# Side-chain substitutions in a minibinder against PdeM

The site on PdeM, a ligase-associated DNA damage response endonuclease from Hyphomicrobiales, posed a mixed chemical problem. Its strands presented leucines and a tyrosine alongside polar backbone and an aspartate, while nearby loops carried both positive and negative charge. A 63-residue helical minibinder had to cover the nonpolar surface while accommodating these polar groups. All structures and binding effects described here are predictions, not measurements, and may be mistaken.

Target sequence, possibly a single domain: MTARAYDYRGLTLLPDRAVWQGETRTLWIADLHLGKAASFRALGQPAPRGTTRENLARLGALIDKHAARRLVVLGDFFHARAGRTAALLAQLRDWRESRELLECVVIRGNHDLHAGDASADCGFVSVDEPFALGSVEGWHHIEGGDEKASGPLLLSGHLHPVARLSGPGRDSLRLPCFCLGGRRAVLPSFGEFTGGHPVDANAWDEVVVTTGECLYPVGASLRA

Starting binder: SKAFVLYLLKLLTQALGIKVTKKQLKELQKVVIKKVDPDDNQQSFNFIFSNKFQDYVKEKYGQ

Predicted starting complex, target first:
């Protein structure tokens, strides 16, 4: 069944590549990679323009729609130091000015260690994993399994999960997805220019593909 | 490909719980290929799984 939202253990998965935690009025996203396109161009690689503006606009609309009080980014907020330009920082300040009451937290990821922390002057607070909030614990990346039967729901990013839909012949398509199993939920990358890694659907209890407008739980035929 | 469009339409109608005949799927396929390049799998998917197209299918063949 397609859906505009998918409930999982008290959280709401959104087609916008985000998770809504109503308990704390918090929006969770992963792997924003701000400045990735600019970083590629600085290295002489072709990359689209306007991706930062588009990602911030998508994010702002989502925050406004849910009247979120808090945004938590599960790491990889900036892509690299080369892309952390004065222009990017100005875009962030402009974006923050219309949302001054929004609390913004960034959980440090691999790229953030090299790109530098989000500035408190821009209204962002960087923290180390894990970050506990209500019934949820945020991580950039969780290595290995956690086999505990109870505890908070563990949200993470880093993996950039995509599901592969394989049609007749050689036709295929890769789509961003949420990976759900036990106490774990891995979010797809929020950033549009980020790529992805195909997931083993058999390793998860549920894989939920996003179309951008709806969510589509992949069935047992794709899991087999 | 046109075959992939048909595959996506089967996935959509199953996800909507709407039973359609083989003829009706071919009619839907023709609608889709007029709107998208059938060799662009992402474009085909985005159109078929759009809210607008889902509403169209529900109105035309839904209960």
């Amino acid at each position: 069944m397609t859906a505009r939202a998918y409930d999982y253990r008290g959280l709401t998965l959104l087609p916008d590549r985000a998770v809504w935690q109503g308990e704390t009025r918090t929006l969770w996203i992963a792997d924003l990679h701000l400045g990735k396109a600019a970083s590629f161009r600085a290295l002489g690689q072709p990359a689209p323009r306007g991706t930062t503006r588009e990602n911030l606009a998508r994010l702002g609309a989502l925050i406004d729609k849910h009247a979120a009080r808090r945004l938590v980014v599960l790491g990889d907020f900036f892509h690299a130091r080369a892309g952390r330009t004065a222009a990017l920082l100005a875009q962030l300040r402009d974006w923050r000015e219309s949302r001054e009451l929004l609390e913004c937290v960034v959980i440090r990821g691999n790229h953030d260690l090299h790109a530098g922390d989000a500035s408190a002057d821009c209204g962002f607070v960087s923290v180390d994993e894990p970050f506990a909030l209500g019934s949820v614990e945020g991580w950039h990346h969780i290595e290995g399994g956690d086999e505990k039967a109870s505890g908070p729901l563990l949200l993470s990013g880093h993996l950039h999960p995509v599901a592969r839909l394989s049609g007749p012949g050689r036709d295929s398509l890769r789509l961003p997805c949420f990976c759900l199993g036990g106490r774990r939920a891995v979010l797809p990358s929020f950033g549009e220019f980020t790529g992805g890694h195909p997931v083993d659907a058999n390793a998860w209890d549920e894989v939920v593909v996003t179309t951008g407008e709806c969510l589509y739980p992949v069935g047992a035929s794709l899991r087999a | 490909s046109k075959a992939f469009v048909l595959y996506l339409l089967k996935l959509l109608t199953q996800a909507l719980g709407i039973k359609v005949t083989k003829k009706q799927l071919k009619e839907l396929q023709k609608v889709v290929i007029k709107k998208v390049d059938p060799d662009d799998n992402q474009q085909s998917f985005n159109f078929i799984f759009s809210n607008k197209f889902q509403d169209y299918v529900k109105e035309k063949y839904g209960q």

Each trial introduced two mutations into the reference, meaning the best binder so far, and was compared with it.

Trial 1. Q42N and F45Y altered binder helix 3, where Gln42 rested on target Leu173 and Phe45 on target Leu165, Leu173, Leu175 and Thr211. The pair was predicted to weaken binding and was dropped. The binder shifted: Asn42 only grazed Leu173, and Tyr45 hydrogen-bonded to the Thr211 backbone but left Leu165. The new bond may not have repaid the poorer coverage of the leucines.

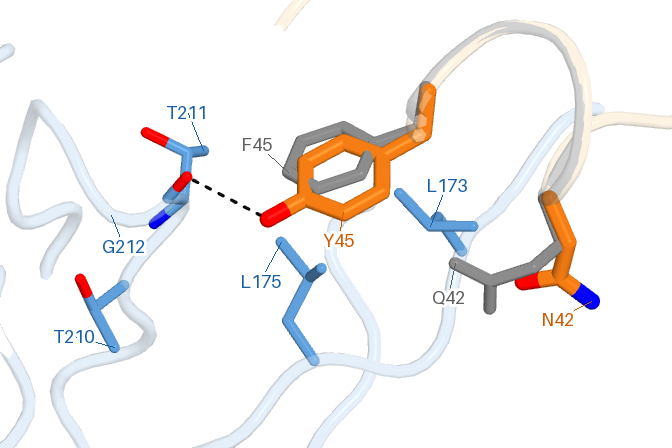
Q42N and F45Y near target Leu173, Leu175 and Thr211, with the old binder overlaid on the new pose (old side chains gray, new orange, target blue). In every panel, a dashed line is a polar contact in that particular model; the text follows the consensus of the predictions, so the two can differ.

Trial 2. F4L and L11F changed binder helix 1. Phe4 had lain against target Gly167, Asp171 and Leu173, while Leu11 brushed target Tyr216. The calculation strongly disfavored the variant and could not place it reliably. A flat ring may suit the surface around the glycine better than leucine does, although added bulk at position 11 could also have been responsible.

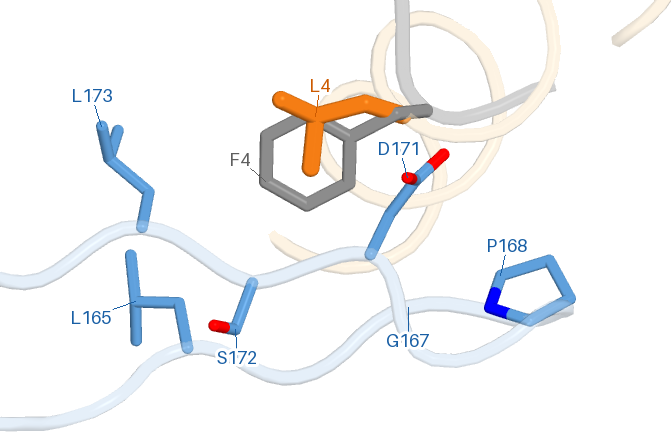
F4L beside target Gly167, Asp171 and Leu173.

Trial 3. L11W enlarged the binder leucine that skimmed target Tyr216, and F49Q replaced a ring lying on target Thr2, Thr211 and Tyr216. Predicted binding was much weaker, with no dependable arrangement of the complex. Crowding by tryptophan and loss of nonpolar contact at position 49 were both plausible causes.

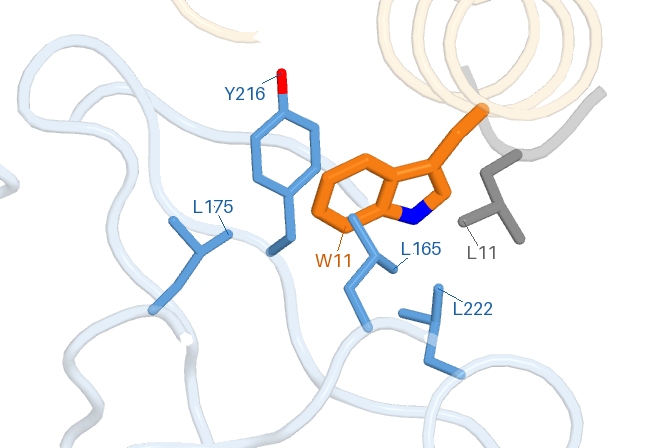
L11W among target Leu165, Leu175, Tyr216 and Leu222.

Trial 4. L8I and L16N replaced binder Leu8, which had no consistent target contact, and Leu16, which just reached target Thr2. The calculation favored this variant, and it became the reference. Asn16 hydrogen-bonded to Thr2, Ile8 lightly touched target Leu165, and binder Phe4 gained contact with target Ser172, although binder Gln54 stopped packing against Thr2. An amide probably suited the polar threonine better than leucine had, but neither mutation was tested alone.

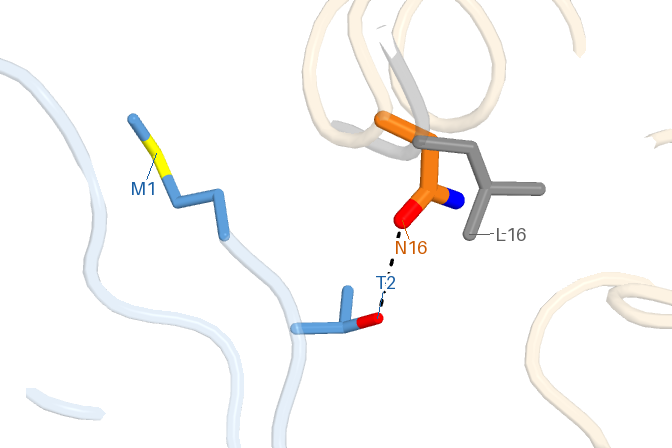
L16N beside target Met1 and Thr2.

Trial 5. Q42M and F49L put aliphatic side chains where binder Gln42 had met target Leu173 and Phe49 had met target Thr2, Thr211 and Tyr216. Together they were predicted to weaken binding greatly. No reliable complex emerged, so the cause remained uncertain; leucine may have been too small to span the surface under the ring.

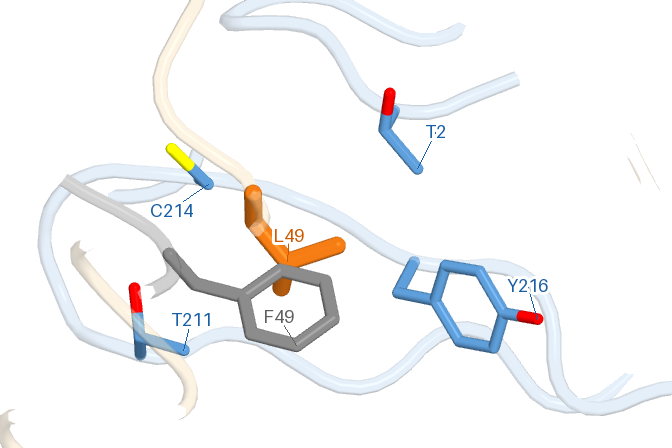
F49L with target Thr2, Thr211, Cys214 and Tyr216.

Trial 6. Y7V was combined with S50L. In the starting binder, Tyr7 lay along target Ser166, Gly167 and Pro168 and hydrogen-bonded to the Ser166 backbone; the loop residue Ser50 made only glancing contact with target Glu213. The variant was heavily disfavored, and its position on the target was unresolved. Valine probably lacked the tyrosine's reach, though leucine beside a carboxylate may also have been costly.

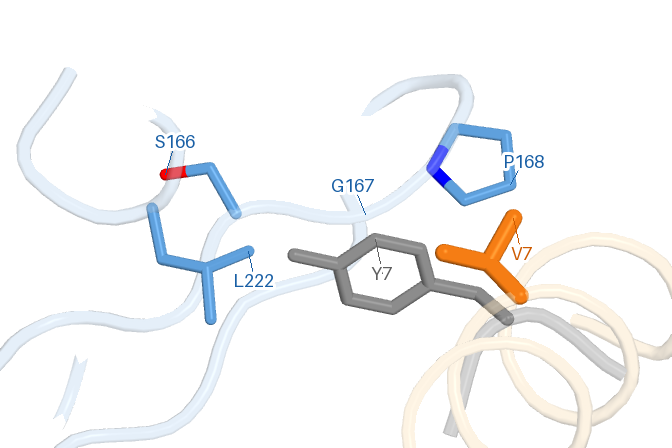
Y7V overlaid on the reference pose, with target Ser166, Gly167 and Pro168.

Trial 7. N41P and N51E replaced two binder asparagines. Asn41 had hydrogen-bonded to target Asp171 and the Ser172 backbone, and Asn51 had bonded through its own backbone to target Glu213. Binding was predicted to weaken. Glu51 kept the backbone bond and formed a salt bridge with target Arg4, but sat near the like-charged Glu213, while Pro41 made only faint contacts. Repulsion and the lost hydrogen bonds at position 41 may have outweighed the salt bridge.

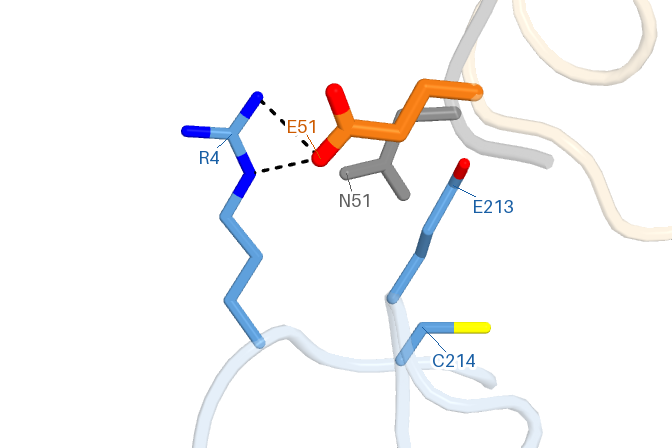
N51E with target Arg4, Glu213 and Cys214.

Trial 8. F4Y added a hydroxyl to the binder ring covering target Gly167, Asp171, Ser172 and Leu173, and N41D replaced the amide bonded to Asp171 and Ser172. The calculation disfavored the pair. Tyr4 preserved the packing and hydrogen-bonded to the backbone of target Leu165 and Leu173. Asp41 lost the amide's bonds and brought negative charge close to Asp171, making it the likelier liability.

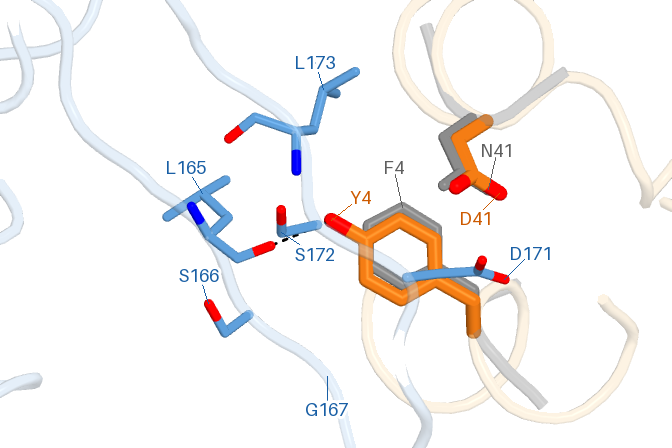
F4Y and N41D with target Leu165, Gly167, Asp171, Ser172 and Leu173.

Trial 9. S50H and Q54H introduced histidines at binder Ser50, at the edge of target Glu213, and Gln54, which hydrogen-bonded to target Thr2. A large loss of binding was predicted, without a trustworthy model of the contacts. The rigid rings may have fitted poorly in place of a small serine and a flexible glutamine.

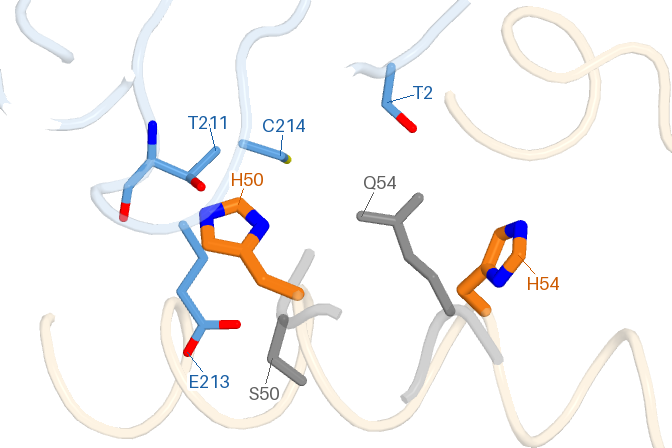
S50H and Q54H overlaid on the reference pose, near target Thr2 and Glu213.

Trial 10. F45V shrank the binder side chain covering target Leu165, Leu173, Leu175 and Thr211, while N51H replaced the residue whose backbone bonded to target Glu213. Predicted binding was essentially unchanged, and the reference was retained. Val45 touched only Leu173. His51 kept the backbone bond, packed against target Arg4 and Glu213, and added hydrogen bonds to Arg4 and the Glu213 backbone. A gain at position 51 may have offset a loss at position 45.

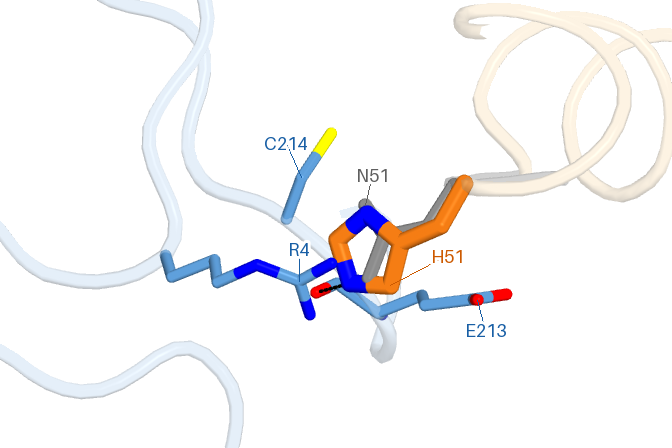
N51H beside target Arg4, Glu213 and Cys214.

Trial 11. L11M and A15V altered binder helix 1. In the reference, Leu11 rested on target Leu222, while Ala15 contacted target Tyr216 and shared a backbone hydrogen bond with target Met1. These mutations were predicted to weaken binding. Met11 lay against target Leu165 and Tyr216 instead, Val15 kept Tyr216 but lost the Met1 bond, and binder Phe4 came away from target Ser172 and Leu173. The new side chains may have changed how the helix sat.

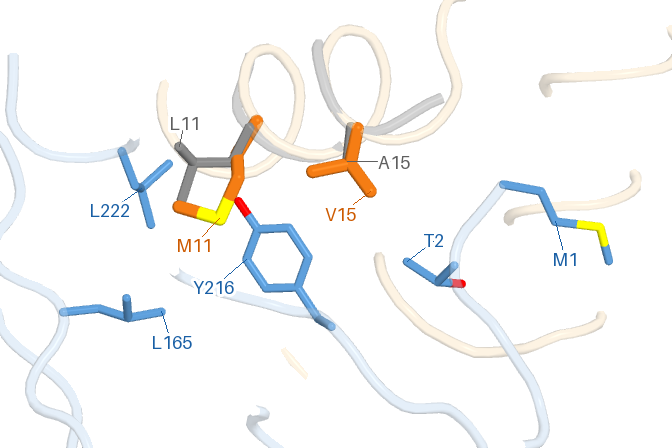
L11M and A15V with target Met1, Leu165, Tyr216 and Leu222.

Trial 12. F4N exchanged the binder ring on target Gly167, Asp171, Ser172 and Leu173 for a small amide, and N46H changed a residue that scarcely reached target Thr211. The variant was strongly disfavored by the calculation, which found no convincing bound position. Removal of the ring seemed the more probable cause, given how little Asn46 had touched.

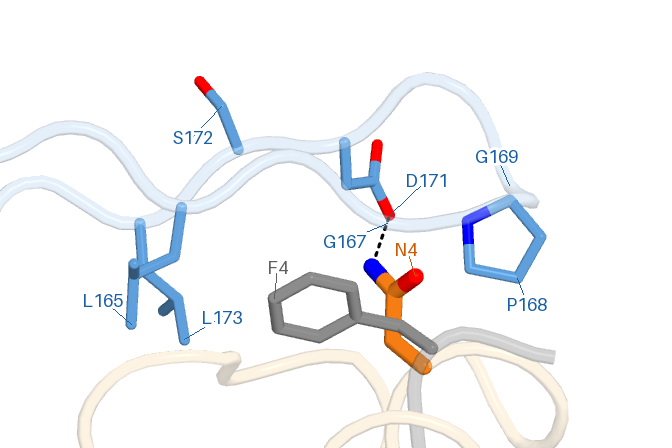
F4N with target Gly167, Asp171, Ser172 and Leu173.

Trial 13. F49T and N51R replaced binder Phe49, seated on target Thr2, Thr211 and Tyr216, and Asn51, backbone-bonded to target Glu213. Predicted binding fell sharply, and the new contacts could not be assigned. Threonine would cover less surface than the ring, and arginine might have been repelled by target Arg4.

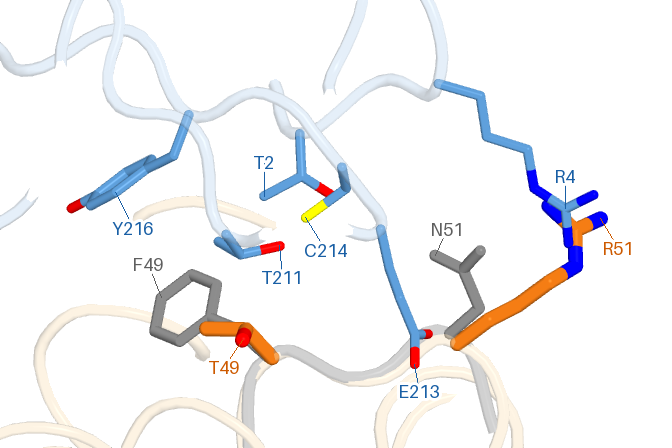
F49T and N51R overlaid on the reference pose, with target Thr2, Arg4, Glu213 and Tyr216.

Trial 14. Q43K changed a binder residue with no stable target contact, and N51F replaced the asparagine held to target Glu213 by a backbone hydrogen bond. The pair was predicted to strengthen binding greatly and was carried into the reference. Phe51 kept that bond and packed against target Ala3, Arg4, Glu213 and Cys214. Binder Phe49 traded target Thr211 for Cys214, Gln54 regained its packing on target Thr2, and Asn41 lost its bond to target Asp171. Because Lys43 made no lasting contact, the gain probably came from the ring bridging two target loops, although a contribution from the lysine could not be excluded.

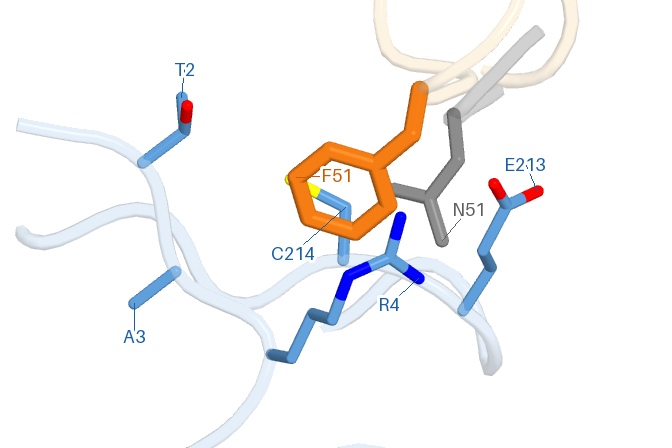
N51F with target Ala3, Arg4, Glu213 and Cys214.

Trial 15. F45W enlarged the binder ring on target Leu165, Leu173, Leu175 and Thr211, and F49I replaced the one on target Thr2, Cys214 and Tyr216. The calculation disfavored this variant by a wide margin and left its placement uncertain. Tryptophan may have crowded the leucines, or isoleucine may have been unable to substitute for a flat ring.

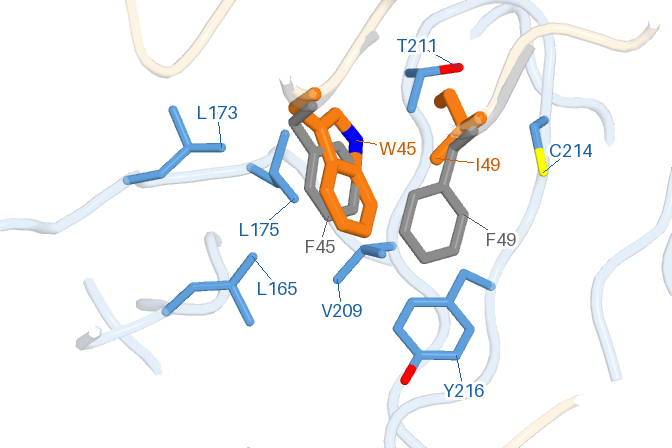
F45W and F49I overlaid on the reference pose, with target Leu165, Leu173, Leu175, Cys214 and Tyr216.

The best design overall came from trial 14. It carried L8I, L16N, Q43K and N51F, had a confidently modelled interface, and was predicted to bind much more strongly than the starting binder.

Final binder: SKAFVLYILKLLTQANGIKVTKKQLKELQKVVIKKVDPDDNQKSFNFIFSFKFQDYVKEKYGQ

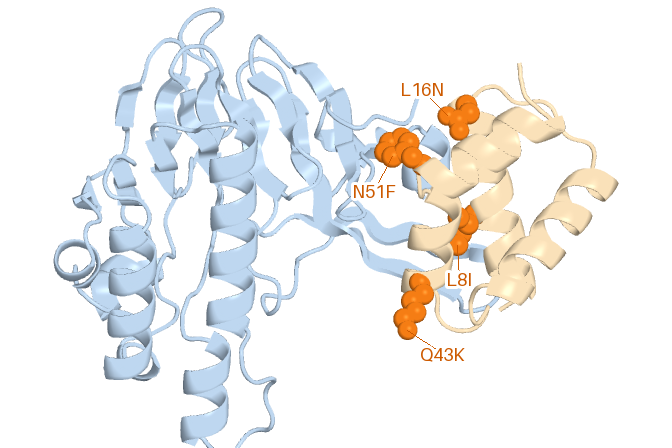
The final complex, with the target pale blue, the binder pale orange and the side chains that differ from the start as orange spheres.

The predictions favored a binder whose interface was carried by aromatic rings: Phe4 and Tyr7 along the target strands around Gly167, Phe45 on the target leucines, Phe49 against target Cys214 and Tyr216, and Phe51 across target Arg4 and Glu213. Every variant lacking a ring at position 4, 7 or 49 was strongly disfavored, though each carried a second mutation. Position 45 tolerated valine when paired with His51. At position 51, variants with a ring fared better than those with glutamate or arginine, perhaps because a ring can pack on the carbon portions of oppositely charged side chains without repelling either.

Around these rings, the predictions favored neutral amides, with binder Asn16 and Gln54 near target Thr2 and binder Asn41 near target Ser172, together with leucine at position 11 and a small alanine at position 15. As far as paired mutations could show, they argued against removing the rings at positions 4, 7 and 49, giving up the hydrogen-bond donor at position 41, and placing acidic side chains beside target Asp171 or Glu213.